A minibinder for a tetratricopeptide repeat protein

The target is a tetratricopeptide repeat protein from Oxalobacteraceae, and the sequence used here may represent one domain of it. The binding site is mostly helical, with aliphatic and aromatic side chains interspersed with charged residues and short loops.

Target sequence: MATTLSTLDHAELRQLAVNASAAGDDGAAIVYFKEAASRPDASGTTHFLLGAHYAQIRMYDRAAAEMESALALDPGLSIARFQLGLLWLTNGNAERATTVLSSLQDLPGSDPLRLFGQGLILLAQNQLPEASAALAKGIELNHTNLALNKDMQMFIDDIAKAIEAGPAPSAVPVPAAAADAVVDDNPYHRHLLMSAYGGTLPK

Starting minibinder, 78 residues: MTERERRFAIANEILNAYFDEIDDPLEDDRAAIRRTARKHGYPDTDEMIDAVLEVLREKAEDRFLFSADTIRAAFGLA

Predicted structure:
């Protein structure tokens, strides 16, 4: 135990967690994030960052739980709402994804997250050309988080490959009949978006 | 179910417990994982600990849902 955790304030803990996460020290990152999230002044941002770290190491059930905690503290944290919708979509739960993403449609028409959220909703409906078009328009509007554009372009590319492959036997998973199952088999590989190359990906 | 599949199912359970219970950011990863395995009555052999680390490595090797750069940019973090 780092006996000094109790001497650090929330902001210090969060910075240590971010640094550990950036260095790939997953154990340390989670210790620092959990301690920060336990503090009375923890914010929705702190829970979102912990959830984002879980997602980066593909602990998706924990990521979703932390994103939900983030939204409970800050319902207007649009990036957390978008991330949570993406998590549900790639977990095969199109209904939950659409539900959580729906409030992003209330954002101004110039807000890139409105268009990115629309793209994910269309993807949940298996409307691939329309989803791709919405994501592309979001990229055109997004001048402030250019790394997000790179991520959205990867989805556009995956959609294009799925369209070229033609209709596969539905890559859309059956409704979440196995919700809460241990995810060692990584259900995100079964979804159209994350497994758009289902049987076609190079090993 | 093969022995490899069985071992990896157990390794995944150990990994989940490890992340739920770790409380020392400076502890050696193998030591912490082994202590967690022993605490929960799972095998704590080097082969099992290697399997836990392999599961973690596999989880970290594929494309993330959001890149770390996207997350940091959203909050102005360096």
């Amino acid at each position: 135990m780092a006996t000094t955790l109790s001497t650090l304030d929330h902001a210090e803990l969060r910075q240590l967690a971010v640094n550990a996460s950036a260095a790939g020290d997953d154990g340390a990152a989670i210790v620092y994030f959990k301690e920060a999230a336990s503090r009375p002044d923890a914010s929705g941002t702190t829970h979102f960052l912990l959830g984002a770290h879980y997602a980066q190491i593909r602990m998706y059930d924990r990521a979703a739980a932390e994103m939900e905690s983030a939204l409970a503290l800050d319902p207007g944290l649009s990036i957390a709402r978008f991330q949570l919708g993406l998590l549900w979509l790639t977990n095969g739960n199109a209904e939950r994804a659409t539900t959580v993403l729906s409030s992003l449609q209330d954002l101004p028409g110039s807000d890139p997250l409105r268009l990115f959220g629309q793209g994910l909703i269309l993807l949940a409906q298996n409307q691939l050309p329309e989803a791709s078009a919405a994501l592309a328009k979001g990229i055109e509007l997004n001048h402030t988080n250019l790394a997000l554009n790179k991520d959205m372009q990867m989805f556009i590319d995956d959609i294009a490959k799925a369209i070229e492959a033609g209709p596969a036997p539905s890559a859309v998973p059956v409704p979440a009949a196995a919700a809460d199952a241990v995810v060692d088999d990584n259900p995100y590989h079964r979804h159209l978006l994350m497994s758009a190359y289902g049987g076609t990906l190079p090993k | 179910m093969t022995e490899r599949e069985r071992r990896f199912a157990i390794a995944n359970e150990i990994l989940n417990a490890y992340f739920d219970e770790i409380d020392d950011p400076l502890e050696d990863d193998r030591a912490a994982i082994r202590r967690t395995a022993r605490k929960h009555g799972y095998p704590d052999t080097d082969e099992m600990i290697d399997a836990v680390l392999e599961v973690l490595r596999e989880k970290a090797e594929d494309r993330f849902l959001f890149s770390a750069d996207t997350i940091r940019a959203a909050f102005g973090l360096a």

All structures and outcomes described here are computed predictions, and none has been tested experimentally. Each step makes one or two substitutions in the binder and is compared with the baseline, the best design up to that point.

Step 1 makes E21Y in helix 1, and the variant is inferior by the score. Binder E21 has no consistent contact with the target, and the tyrosine variant cannot be placed reliably, so the contacts do not explain the loss. The starting design remains the baseline.

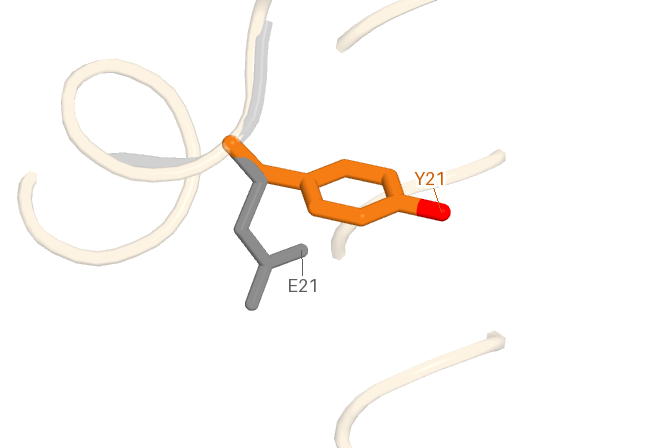
Binder E21Y, with the old side chain gray and the new one orange; target residues, blue in the close-ups, are too distant to appear here. Here and below, any dashes link polar atoms that lie close in one sampled model; the text counts only contacts that most of the models share.

Step 2 combines two loop substitutions, P25F and S67N, and the modelled interface deteriorates sharply. Binder P25 rests against target A28, V31 and Y32, while binder S67 forms a hydrogen bond with target D151. The variant has no dependable binding geometry. Replacing a compact, rigid proline with a bulky ring may spoil the fit, but the two effects cannot be separated. Both substitutions are dropped.

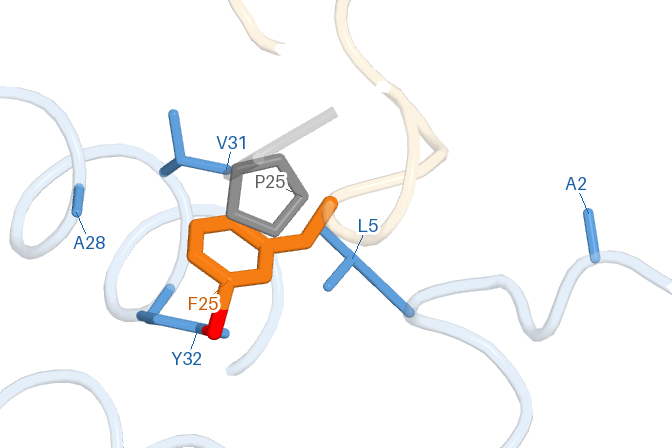
Binder P25F with target A28, V31 and Y32.

Step 3, K59R in helix 3, is predicted to boost binding greatly. The lysine lies against target I57 and R58. Arginine preserves those contacts and adds a hydrogen bond to the backbone of target I57, while binder N16 comes to rest on target M59. The broad guanidinium group probably reaches a backbone carbonyl more readily than the lysine amine does, without changing the charge. K59R enters the baseline.

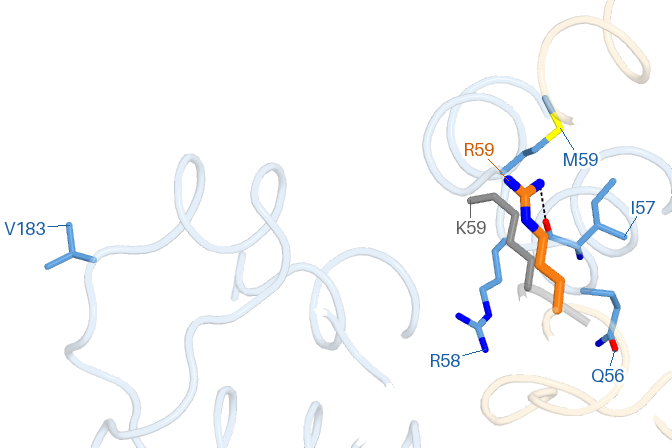
Binder K59R with target Q56, I57, R58 and M59.

Step 4 pairs F19Y in helix 1 with F75L in helix 4, and the result is about level by the score. Either ring at binder position 19 touches target D26, I57 and M59, although tyrosine trades target I30 for G27. Leucine at binder position 75 retains target L49 and exchanges T45 for F48 and I79. The binder also shifts, so the packing appears to be redistributed without net benefit. Neither substitution is kept.

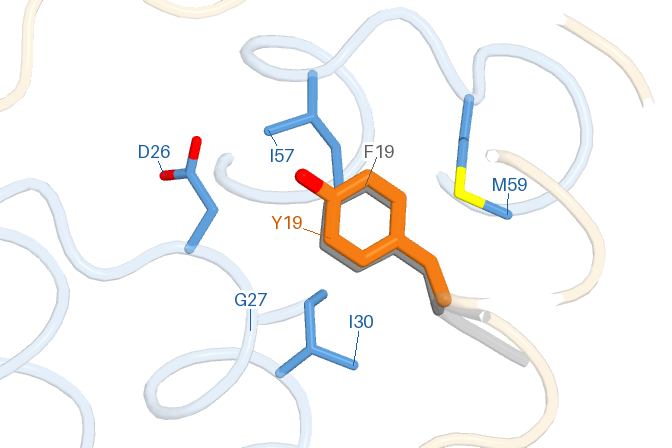
Binder F19Y with target D26, G27, I30, I57 and M59.

Step 5 places R63P in the loop after helix 3, leaving the modelled interface about as good as before. Binder R63 only grazes target Q56 and M154, and proline finds no lasting partner, so there seems little to lose. The baseline stands.

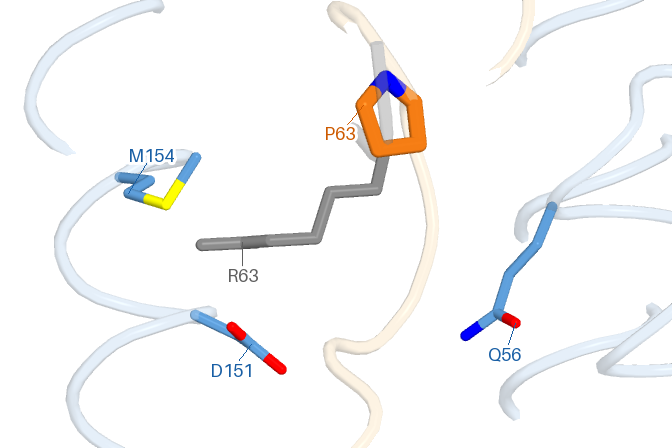
Binder R63P with target Q56, D151 and M154.

Step 6 reverses the charge at that position with R63E, which is expected neither to help nor to hurt. The binder settles differently, and glutamate merely brushes target R190. Together with the proline result, this suggests that the side chain contributes little to recognition. Binder R63 stays.

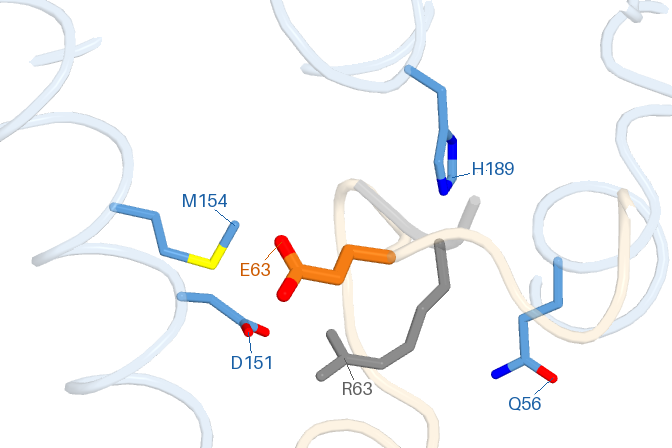
Binder R63E with target Q56, D151, M154 and H189.

Step 7, F64Y in the same loop, leaves predicted binding essentially unchanged. The ring moves from target A196 to M154, while binder L65 gains contact with target F155 and binder F66 with target A55. The added packing brings no clear advantage, and the substitution is set aside.

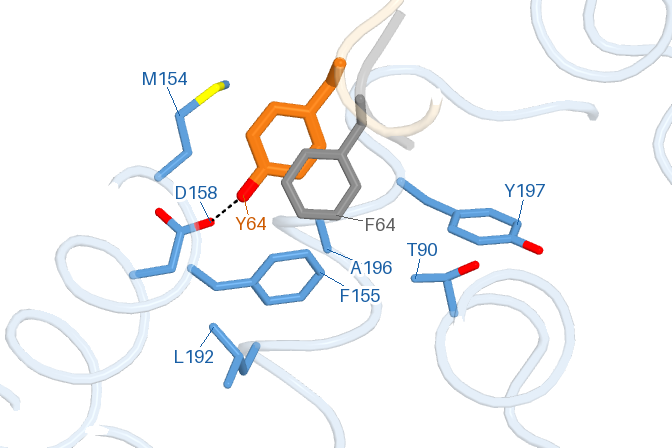
Binder F64Y with target M154, F155 and A196.

Step 8 makes L56K in helix 3, and the modelled interface improves. Leucine sits against target D26, whereas lysine makes only glancing contact with it, and binder N16 loses its contact with target M59. Closer packing therefore does not explain the gain. A positive, readily solvated side chain plausibly suits the neighborhood of an aspartate better than a hydrocarbon does. L56K joins K59R in the baseline.

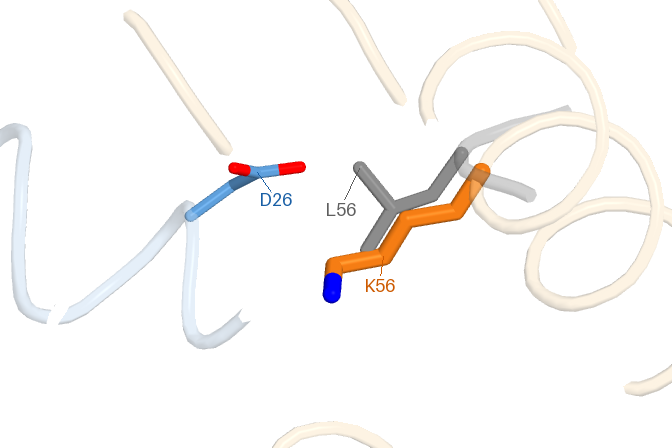
Binder L56K with target D26.

Step 9, T70S in helix 4, is about equal by the score. Both side chains lie against target A147 and L148 and form a hydrogen bond with target D151. The serine variant adds a bond from its backbone to target N145 and a contact between binder L77 and target V18. With the hydroxyl preserved, the threonine methyl appears dispensable, but the baseline retains T70.

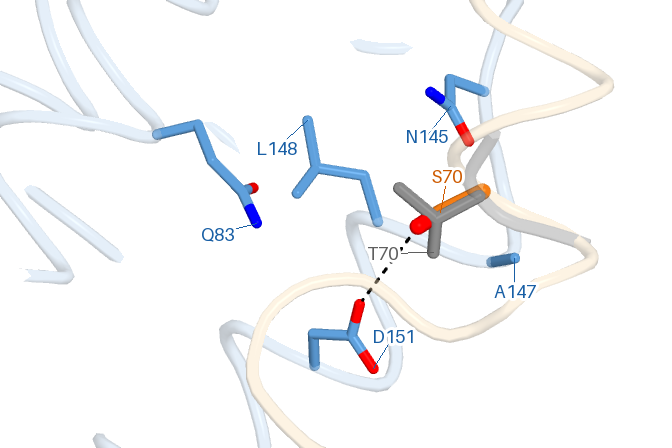
Binder T70S with target N145, A147, L148 and D151.

Step 10 introduces S67I in the loop before helix 4, with little effect on predicted binding. In this baseline, serine only skims target Q56, A147 and D151. Isoleucine settles against target A52 and Q56, but the binder shifts, and its L65, T70 and F75 lose contact with target L86, L148 and T45, respectively. The gains and losses may cancel, and the substitution is not adopted.

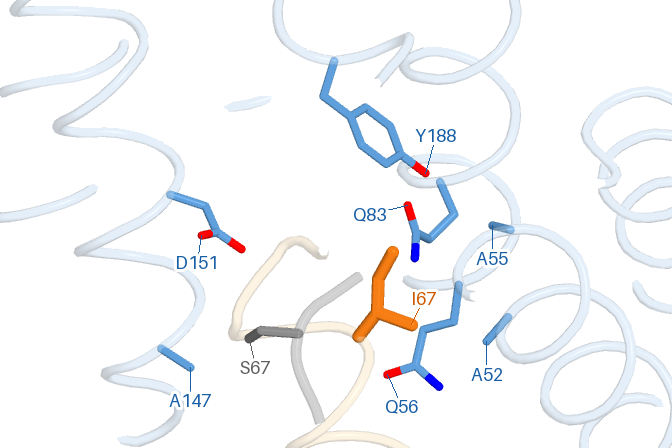
Binder S67I with target A52, Q56, A147 and D151.

Step 11 combines Y18W in helix 1 with A60R in helix 3, and the variant is superior by the score. Tryptophan rests on target G27, as tyrosine does. Alanine scarcely reaches target D26, but arginine forms a salt bridge with it, lies against target Q56 and donates a hydrogen bond to the backbone of target S21. Binder K56 now engages target D26 and the G24 backbone, and binder F19 gains target I30, although the backbone of binder D20 loses its bond to target K34. The polar network around target D26 is a plausible source of the gain, but neither substitution is tested alone. Both enter the baseline.

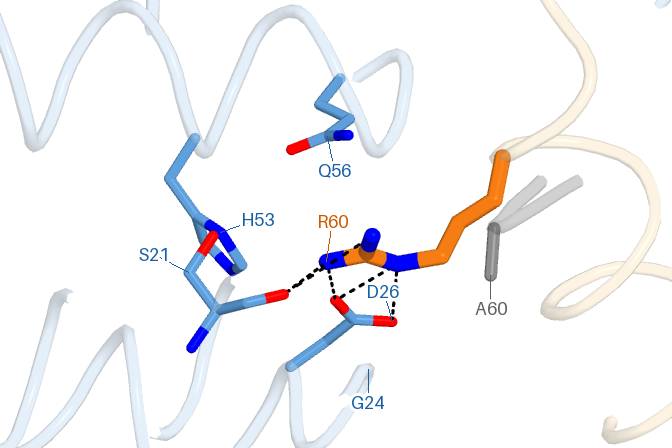
Binder A60R with target S21, G24, D26 and Q56.

Step 12 makes L26M in the loop after helix 1, and the modelled interface holds steady. Both hydrophobic side chains make only marginal contact with target Y32, consistent with a peripheral position. Leucine is retained.

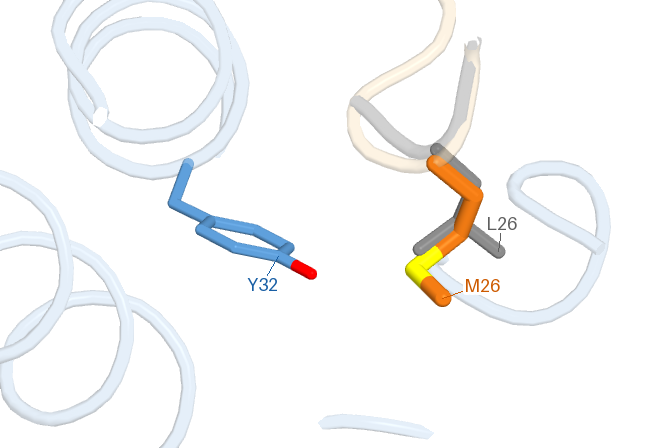
Binder L26M with target Y32.

Step 13, I71Y in helix 4, is expected to make little difference. Either residue packs against target F48 and A52, so this patch seems to accommodate the larger ring without rewarding it. The baseline keeps I71.

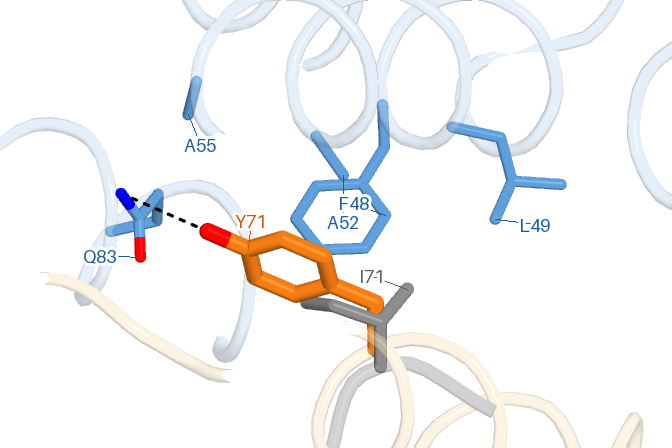
Binder I71Y with target F48, L49 and A52.

Step 14 pairs E5S in helix 1 with R59E in helix 3 and is predicted to diminish binding severely. Binder position 5 has no persistent target contact in either form. At binder position 59, glutamate still touches target R58 but loses the packing on target I57 and the backbone hydrogen bonds involving both residues. Binder W18, K56 and E58 also lose interactions, and new bonds from the backbones of binder F19 and D20 to target K34 do not compensate. R59E is the likelier cause, since a carboxylate cannot donate a hydrogen bond to a carbonyl, though E5S cannot be excluded. Both are discarded.

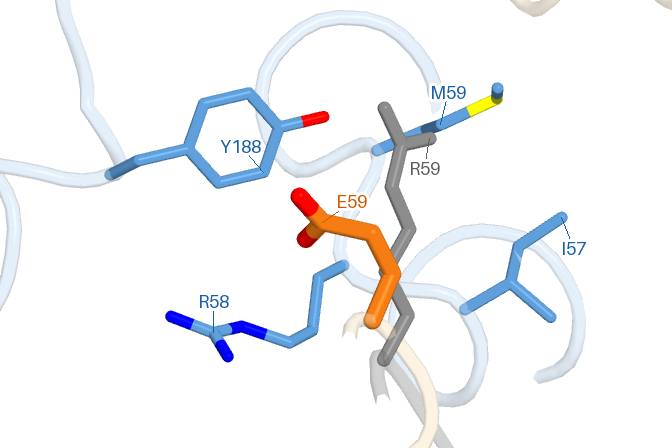
Binder R59E with target I57, R58 and M59.

Step 15, K56F in helix 3, is expected to hurt. In this baseline, lysine forms a salt bridge with target D26 and a hydrogen bond to the backbone of target G24. Phenylalanine lies against target D26 and I57 but can supply neither polar interaction. The binder shifts, gaining bonds from its backbone to target K34 while its R59 loses one to target R58. As with leucine at this position, nonpolar contact seems a poor replacement for complementary charge. Lysine stays.

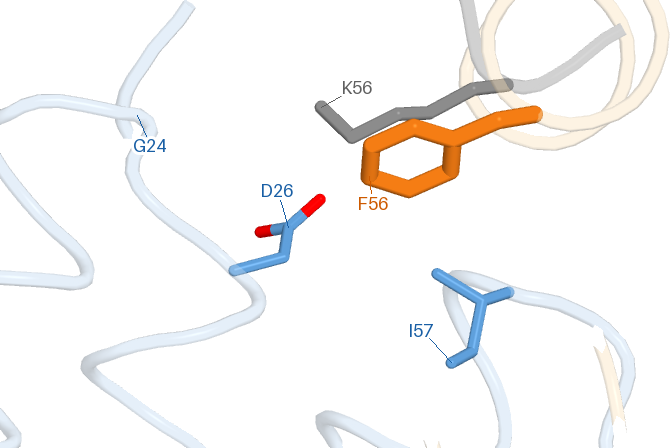
Binder K56F with target G24, D26 and I57.

The best design in the series is the baseline from step 11, which carries Y18W, L56K, K59R and A60R. It is far superior to the starting design by the score, and its interface is predicted with confidence.

Final sequence: MTERERRFAIANEILNAWFDEIDDPLEDDRAAIRRTARKHGYPDTDEMIDAVLEVKRERREDRFLFSADTIRAAFGLA

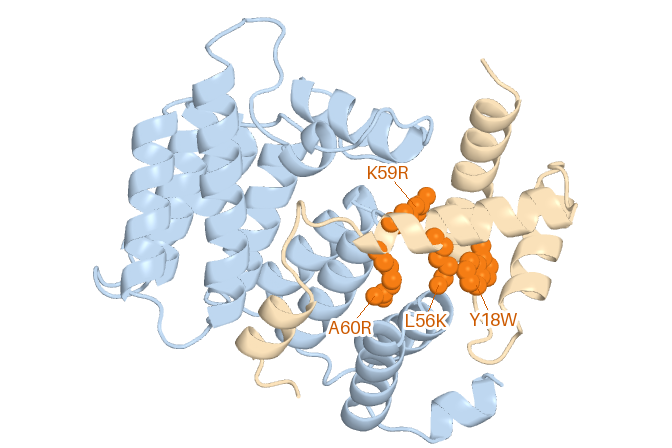
The whole final complex, with the target pale blue, the binder pale orange and the side chains that differ from the start shown as orange spheres.

Against this target, the predictions favor long, positively charged hydrogen bond donors on binder helix 3. The clearest preferences are arginine at position 59, which reaches the backbone of target I57, and lysine at position 56, beside target G24 and D26. Binder R60 also pairs with target D26, although its benefit is seen only together with binder W18.

Hydrophobic side chains carry much of the remaining modelled interface. Binder F19, I22 and P25 cover the region around target I30 and V31, binder L65 and F66 meet target L86 and F82, and binder I71, F75 and L77 cover target F48 and L49. A small hydroxyl side chain at binder position 70 suits target D151. The alternatives tried at binder positions 26, 63, 64 and 71 make little difference. The predictions argue against a hydrophobic residue at binder position 56 and tyrosine at 21, and against the pairs P25F with S67N and E5S with R59E.